Substitutions in a nanobody modelled against a DinB-like domain-containing protein

Target, a bacterial DinB-like domain-containing protein: MTWRPVEGMLTLGQLVRHLAQAEMMCQEVVKGHWDLKQLLAVRRDLDLIEATGPAENLMAELALLEVTHRETLELLGTLTDEDLARSMNGLAGRVTLYDVILGLCEHEAHHRGQIVAYLRMLGIEHLSPWGF

Starting nanobody, numbered sequentially along the chain: QVQLVESGGGLVQPGGSLRLSCAASGFTDDNYTIAWFRQAPGKEREGVSWLIVGYDFTTYVDSVKDRFTISRHNANNTVYLQMNMLKPEDTAIYYCAALRGKFLTYNAGAYDYWGQGTQVTVSS

The predicted pose of the binder on its target:
């Protein structure tokens, strides 16, 4: 799907890939691979909408998100309270792994609302993201 | 120790094809991402194609979409970039790069391992 609401915004396929990329980053943080280099890379990707590249096969992007999310849940299921308290460098100071995971949840909620808006602009019927 | 060695560059006419190879050694599992970057004279290094090895997922920037194909030969742990319908603007040094993890990023600074580069020149 190559449609976008206006020039400079992500397509629906790119938005789905963006969600998968956020989960990929979270997985690396959980594994202990996060450092300032990785943080700056994520920020640059977010600033360069045109750098996402084509995501014209929505089914492929959904499949990538599904496998990524399954792995994310598996990794999160291994975490202890001590793991969640582990601190690391964030953009504006020290953050915990718990903060990173909350940020992932907030990021998903933000883009879920965006997806709903896209579907409404396209006239596509959809269920409430909250089930009511 | 992870090492990446590129080969396959050369001089080719517009419309021609080249296949670049990246021989990857030192990886013990499939939890990594291979990317091809290129740098034209006087320009910043830019990403071209990516393979998330552990997800067997590939993607490309728009300028090379449908012309370039990234693939992997599991038996010898070699990643290829098949470049077809080459244009003068594809002239650059091509670099193979890798990062640990199933993480996709366009930022060259995130990649921990780099090859030496191989020159591709598209000229009549």
């Amino acid at each position: 799907m190559t449609w976008r609401p206006v020039e400079g915004m992500l397509t629906l396929g790119q938005l789905v890939r963006h969600l998968a990329q956020a989960e990929m980053m979270c997985q690396e943080v959980v594994k202990g691979h996060w450092d300032l280099k990785q943080l700056l890379a994520v920020r640059r990707d977010l600033d360069l909408i045109e750098a996402t590249g084509p995501a014209e096969n929505l089914m492929a992007e959904l499949a990538l998100l599904e496998v990524t999310h399954r792995e994310t849940l598996e990794l999160l299921g291994t975490l202890t309270d001590e793991d969640l308290a582990r601190s690391m460098n964030g953009l504006a100071g020290r953050v915990t792994l718990y903060d990173v995971i909350l940020g992932l949840c907030e990021h998903e909620a933000h883009h879920r609302g965006q997806i709903v808006a896209y579907l409404r602009m396209l006239g596509i019927e959809h269920l409430s993201p909250w089930g009511f | 120790q992870v090492q990446l060695v590129e080969s396959g560059g050369g001089l080719v006419q517009p419309g021609g094809s080249l296949r670049l190879s990246c021989a990857a050694s030192g990886f013990t599992d499939d939890n990594y991402t291979i990317a091809w970057f290129r740098q034209a004279p006087g320009k910043e290094r830019e990403g071209v194609s990516w393979l998330i090895v552990g997800y067997d997922f590939t993607t490309y920037v728009d300028s090379v979409k449908d012309r370039f194909t990234i693939s992997r030969h599991n038996a010898n742990n070699t990643v290829y970039l098949q470049m077809n319908m080459l244009k003068p603007e594809d002239t650059a040094i091509y670099y193979c790069a890798a990062l640990r993890g199933k993480f996709l990023t366009y930022n060259a600074g995130a990649y921990d391992y780099w090859g030496q580069g191989t020159q591709v020149t598209v000229s009549s």

All structures and effects described here are model predictions, and none has been checked by experiment.

Trial 1. The starting nanobody served as the template. D112W replaced a CDR3 aspartate that had no consistent contact with the target. Binding-wise, the variant was predicted to be severely impaired. It could not be placed reliably on the target and was dropped. The contacts did not explain the loss, although a bulky indole in place of a small acid may have disturbed the loop.

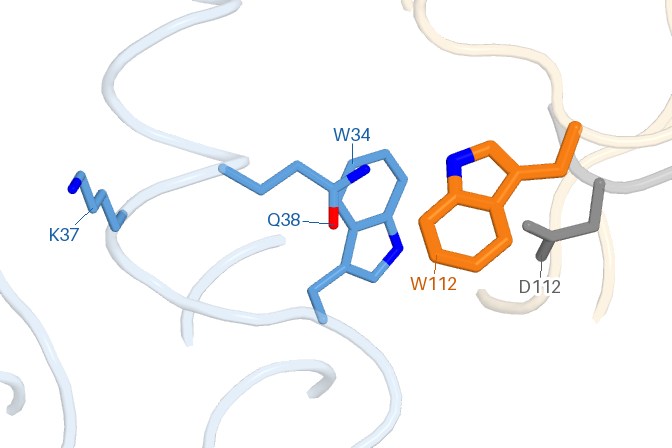
Binder substitution D112W near target W34, K37 and Q38, with the old side chain in gray, the new one in orange and target residues in blue. Here and below, any dashes link polar atoms that lie close in one sampled model; the text goes by what most predictions agree on, which may be fewer bonds.

Trial 2. F103R changed a CDR3 phenylalanine that lay against target M24, M25 and V42. When it was introduced, the modelled complex was much weaker. No dependable binding mode emerged, and F103 was kept. A charged guanidinium group was probably a poor partner for this nonpolar patch.

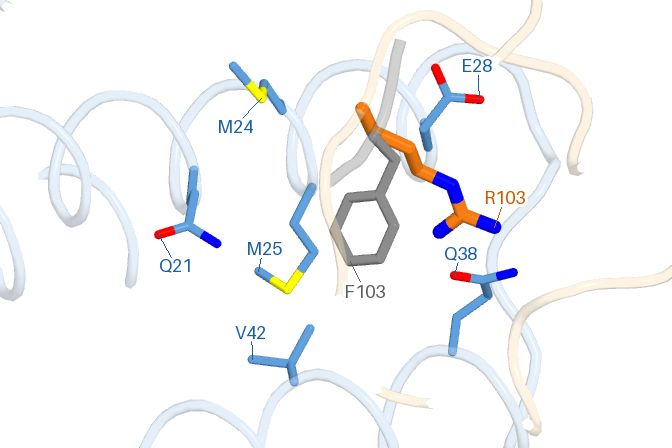
F103R, overlaid on the template's pose, with target M24, M25 and V42.

Trial 3. F57H altered a CDR2 ring that rested against target R17 and L64. The substitution was expected to lower affinity for the target and was not retained. H57 formed hydrogen bonds to target R17 and E61 and touched A60 and L64. These polar contacts apparently did not repay the cost of replacing a hydrophobic ring with a smaller one that is harder to strip of water.

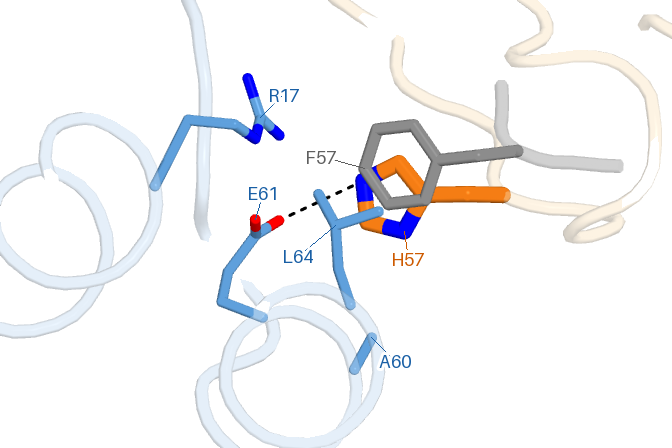
F57H with target R17, A60, E61 and L64.

Trial 4. K102I, F103W and A110T were combined in CDR3. K102 had a salt bridge to target E71 and a backbone hydrogen bond to E28, F103 covered target M24, M25 and V42, and A110 grazed target Q38 and A41. The computed call was that binding was sharply down. The variant had no reliable placement and was discarded. Isoleucine could not supply the salt bridge, but no single substitution could be blamed.

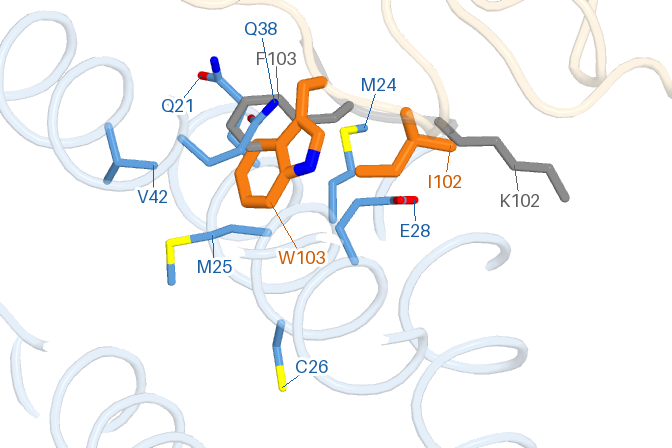
F103W and K102I, overlaid on the template's pose, with target M24, M25, E28 and V42.

Trial 5. I52S in CDR2 was paired with Y106T in CDR3. I52 contacted target M24, while Y106 lay against target A51 and T52. Predicted binding was strongly impaired. The position of the nanobody became uncertain, and the template stood. Both substitutions shrank a side chain that touched the target, so lost packing at either site was a plausible cause.

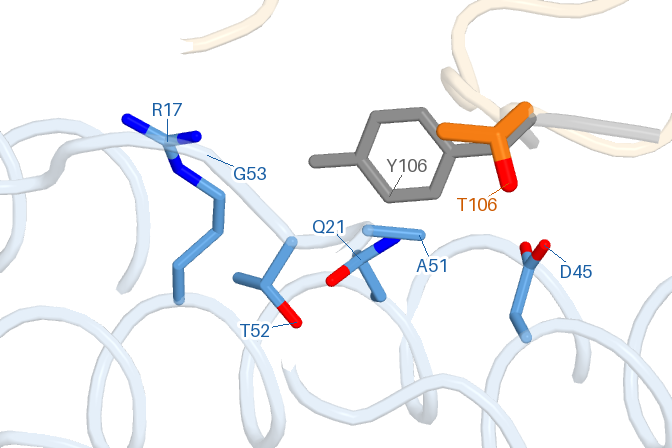
Y106T, overlaid on the template's pose, with target A51, T52 and G53.

Trial 6. G54R in CDR2 was combined with R100N and K102L in CDR3. G54 had no regular partner, R100 touched target H33, and K102 bonded to target E28 and E71. With these substitutions, the modelled complex was much tighter, and the variant became the template. The nanobody shifted on the target. R54 took over the salt bridge to E71, despite lying near the positive target K31. L102 met target M24, which F103 left, and N100 made no lasting contact. Binder T59 and T105 gained hydrogen bonds to the backbone of target P54 and E50, respectively, and binder L104 reached target G53. The relocated salt bridge and the new backbone bonds may both have helped, but this trial did not separate the substitutions.

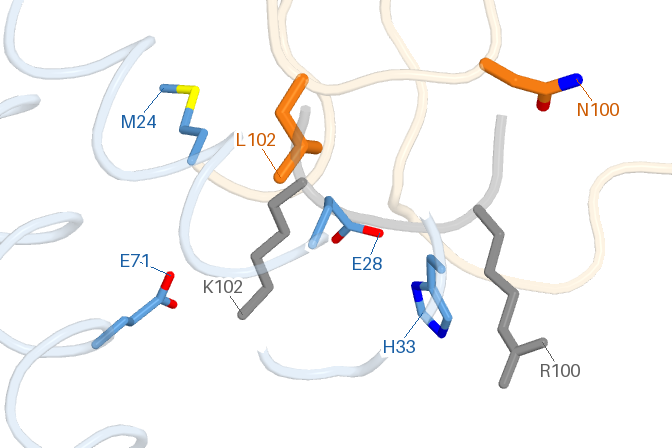
K102L and R100N with target M24, E28, H33 and E71.

Trial 7. F57P was introduced in CDR2, with L104I and N107G in CDR3. F57 now contacted target R17, A60, E61 and L64. L104 touched target R17 and G53 and bonded through its backbone to Q21, while N107 lay against target E50 with a backbone hydrogen bond to it. The set was expected to lower affinity greatly. It gave no trustworthy complex and was set aside. Proline removed a ring contact, isoleucine moved a branch next to the backbone and glycine added flexibility, and any of these could have unsettled the loops.

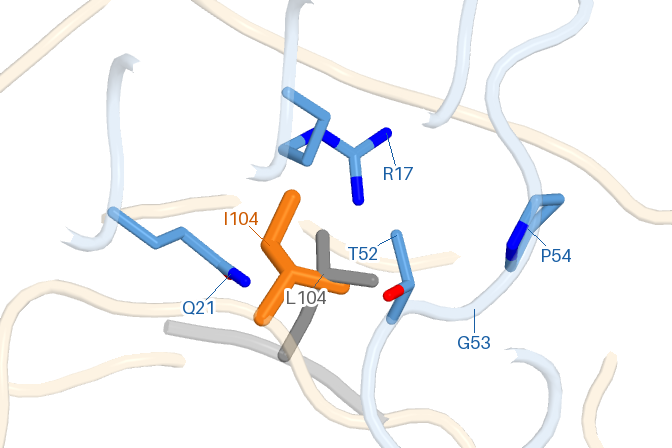
L104I, overlaid on the template's pose, with target R17, Q21 and G53.

Trial 8. Y55F and F57I in CDR2 were joined by T105E in CDR3. Y55 covered target M24, L64, V67, T68 and E71 and formed a hydrogen bond to E71, and F57 sat beside target R17 and L64. T105 touched target A51 and bonded to the backbone of E50. The prediction put binding far down. No binding mode was well supported, and the template was unchanged. Possible causes, not distinguished here, were the missing tyrosine hydroxyl, the lost ring at 57 and a new negative charge near target E50.

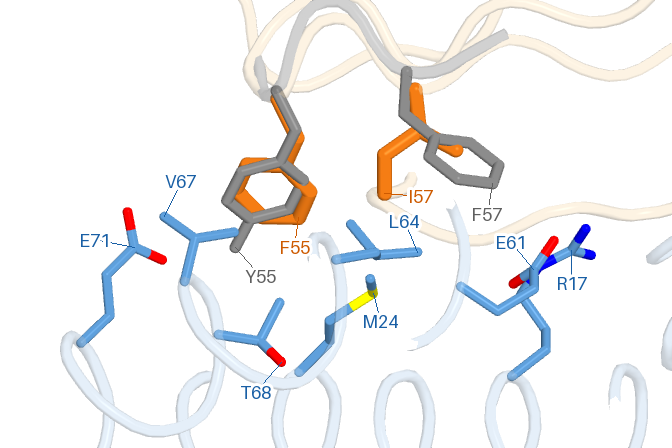
Y55F and F57I, overlaid on the template's pose, with target R17, M24, L64, V67 and E71.

Trial 9. F103W was made alone, at a CDR3 position that now contacted target Q21 and M25. In predicted binding, the variant was improved, and it became the template. W103 kept both contacts and extended to target W34, although binder L104 lost touch with target G53. The larger ring probably covered the nonpolar patch more fully. The same substitution had been part of the unfavorable set in trial 4, so either its companions or the earlier template had presumably masked its value.

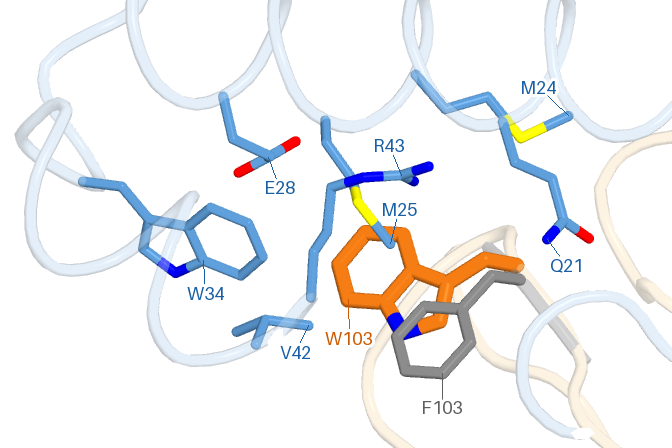
F103W with target Q21, M24, M25 and W34.

Trial 10. R54K exchanged the CDR2 arginine that formed a salt bridge with target E71. When it was introduced, the modelled complex was about as tight as before, and R54 stayed in the template. K54 made the same salt bridge, which suggested that the positive charge mattered more than the shape of the group carrying it.

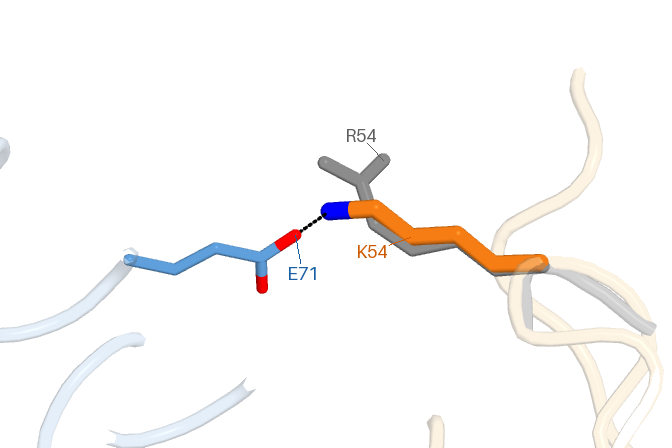
R54K with target E71.

Trial 11. Y106F removed the hydroxyl from a CDR3 tyrosine that lay along target I49, E50, G53 and P54 and shared a backbone-to-backbone hydrogen bond with E50. The substitution was expected to reduce affinity substantially and was not adopted. F106 still touched E50, G53 and P54, but lost I49 and the backbone bond. Neighboring binder N107 also lost its hold on target E50. The hydroxyl had no identified bonding partner on the target, so it may have acted indirectly by seating this stretch of CDR3.

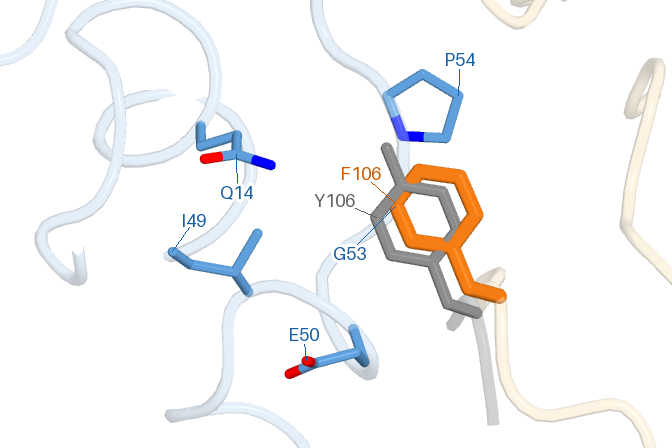
Y106F with target I49, E50, G53 and P54.

Trial 12. T59M in CDR2 was paired with L102P in CDR3. T59 touched target P54 and bonded to its backbone, and L102 contacted target M24. The computed call was a steep fall in binding, and the template was retained. The nanobody moved, leaving M59 only brushing target R17 and T52, while P102 stayed against M24. Binder W50 lost target P54, and binder T105 lost target E50 and A51. Binder N31 gained a hydrogen bond to target E28 and W103 reached M24, but binder R54 came near the like-charged target K31. Either the loss of the threonine hydroxyl or the constraint of proline could have loosened the grip on target residues 50 to 54.

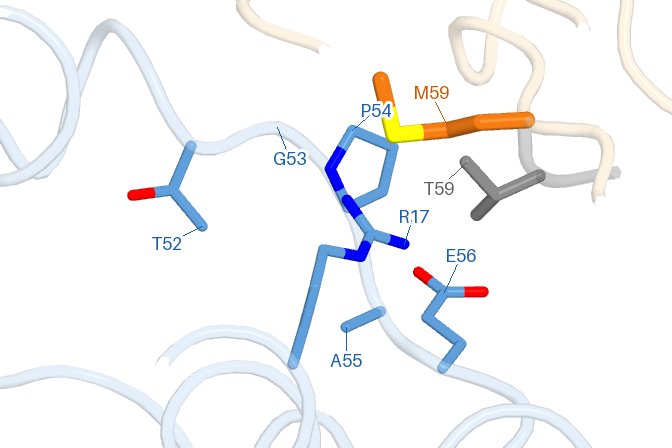
T59M with target R17, T52 and P54.

Trial 13. F57Y in CDR2 was combined with W103F in CDR3. F57 contacted target R17, A60, E61 and L64, and W103 contacted target Q21, M25 and W34. Binding-wise, the variant was predicted to be heavily impaired, and it was not carried forward. Y57 kept the existing contacts and added hydrogen bonds to R17 and E61. F103 no longer reached W34, and binder N107 came away from target E50. Undoing the substitution from trial 9 probably explained part of the decline. The share due to Y57 was not isolated, but as in trial 3, extra hydrogen bonds there came with no net predicted gain.

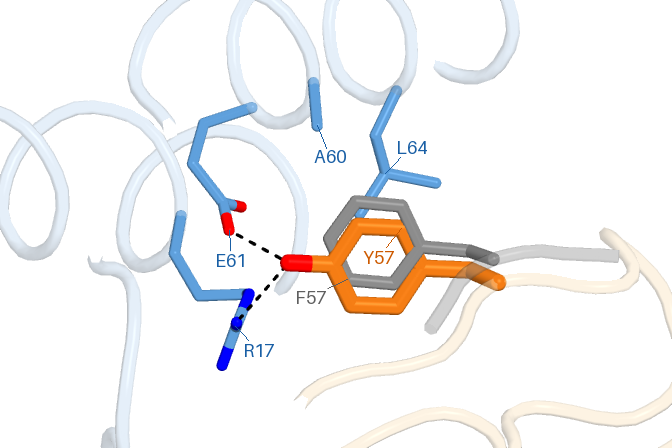
F57Y with target R17, A60, E61 and L64.

Trial 14. N100R restored the original arginine at a CDR3 position with no persistent target contact. With it, the modelled complex was weaker, so N100 was kept. R100 found no stable partner either, and the contacts did not account for the difference. The result did suggest that R100N had contributed to the gain in trial 6, perhaps through loop shape or charge.

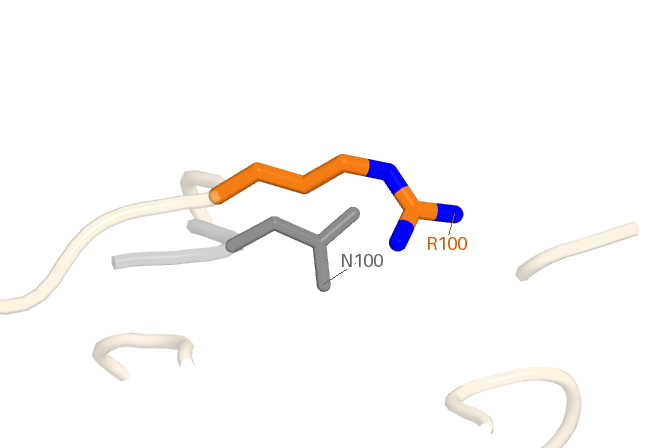
N100R, with no target residue close enough to be drawn.

Trial 15. R54G, Y55Q and F57H were made together in CDR2. R54 paired with target E71, Y55 bonded to E71 and covered target M24, L64, V67 and T68, and F57 lay between target R17 and L64. The combination was expected to lower affinity severely. The nanobody could not be positioned with confidence, and the variant was dropped. F57H had already been unfavorable alone on the starting template, and removing the charge at 54 and the ring at 55 plausibly added to the cost.

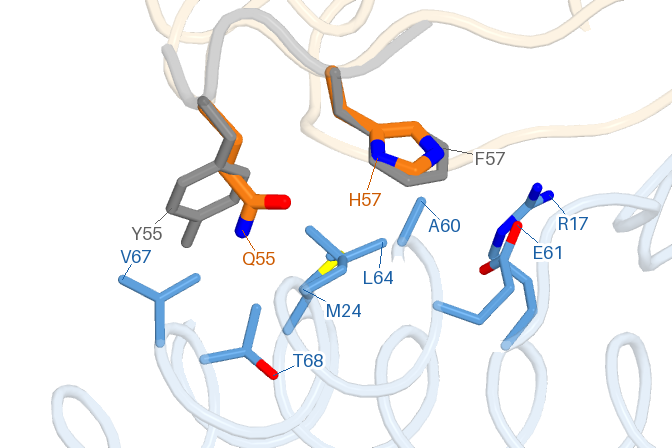
Y55Q and F57H, overlaid on the template's pose, with target R17, M24, E61, L64 and V67.

Trial 16. G101N and L102K changed adjacent CDR3 residues. G101 had no consistent contact, and L102 touched target M24. The prediction put binding up, and the variant became the template. K102 kept the M24 contact and added a hydrogen bond to target Q27 and a salt bridge to E71, although it lay near target K31. N101 only skimmed target E28 and W34, while binder W103 gained contacts with target M24 and E28. Lysine probably suited a site with both nonpolar and acidic partners, but its effect was not separated from that of G101N. Its return also suggested that K102L had not driven the gain in trial 6.

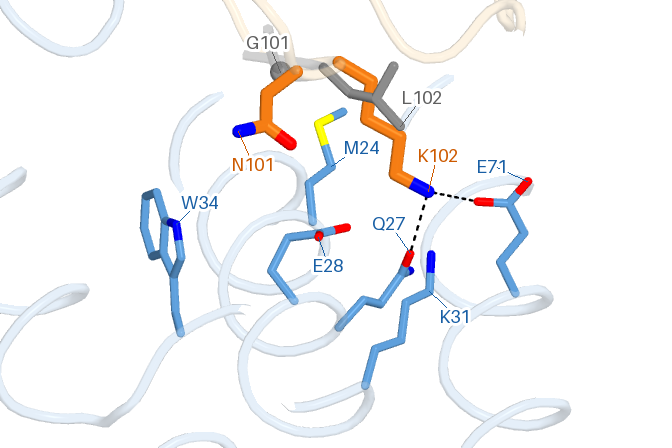
L102K and G101N with target M24, Q27, E28, K31, W34 and E71.

The trial 16 variant was the best design overall, with a confidently modelled interface and predicted binding far better than that of the starting nanobody. It carried G54R, R100N, G101N and F103W, with position 102 back at its original lysine.

Final nanobody: QVQLVESGGGLVQPGGSLRLSCAASGFTDDNYTIAWFRQAPGKEREGVSWLIVRYDFTTYVDSVKDRFTISRHNANNTVYLQMNMLKPEDTAIYYCAALNNKWLTYNAGAYDYWGQGTQVTVSS

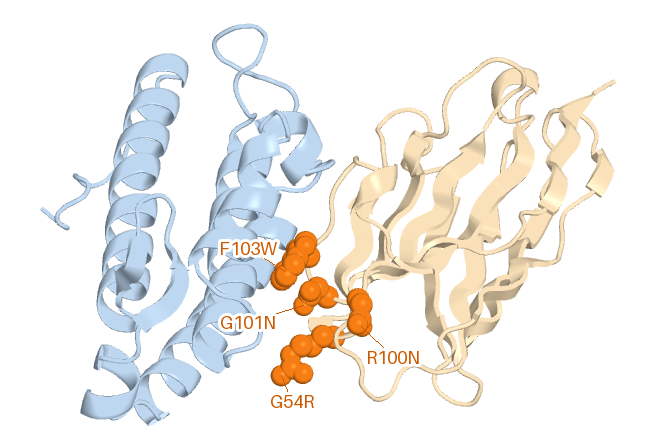
The whole final complex, with the target in pale blue, the binder in pale orange and side chains that differ from the start as orange spheres.

The predictions favored aromatic side chains against the target's helices: tryptophan at binder 103 over target M24 and M25 and out to W34, tyrosine at 55 across target M24, L64 and V67, and phenylalanine at 57 between target R17 and L64. They also favored positive charge facing target E71, supplied by arginine or lysine at binder 54 and by lysine at 102, although the latter was only tested alongside other substitutions. Target residues 49 to 54 were held by packing and backbone hydrogen bonds from binder T59, T105, Y106 and N107, with W50 against target P54, while binder L104 bridged target R17 and Q21. Of these residues, only Y106 was varied alone, and even phenylalanine was a poor replacement. The models argued against arginine at binder 100 or 103, histidine at 57 and tryptophan at 112, and against changes that loosened the backbone bonds to target E50.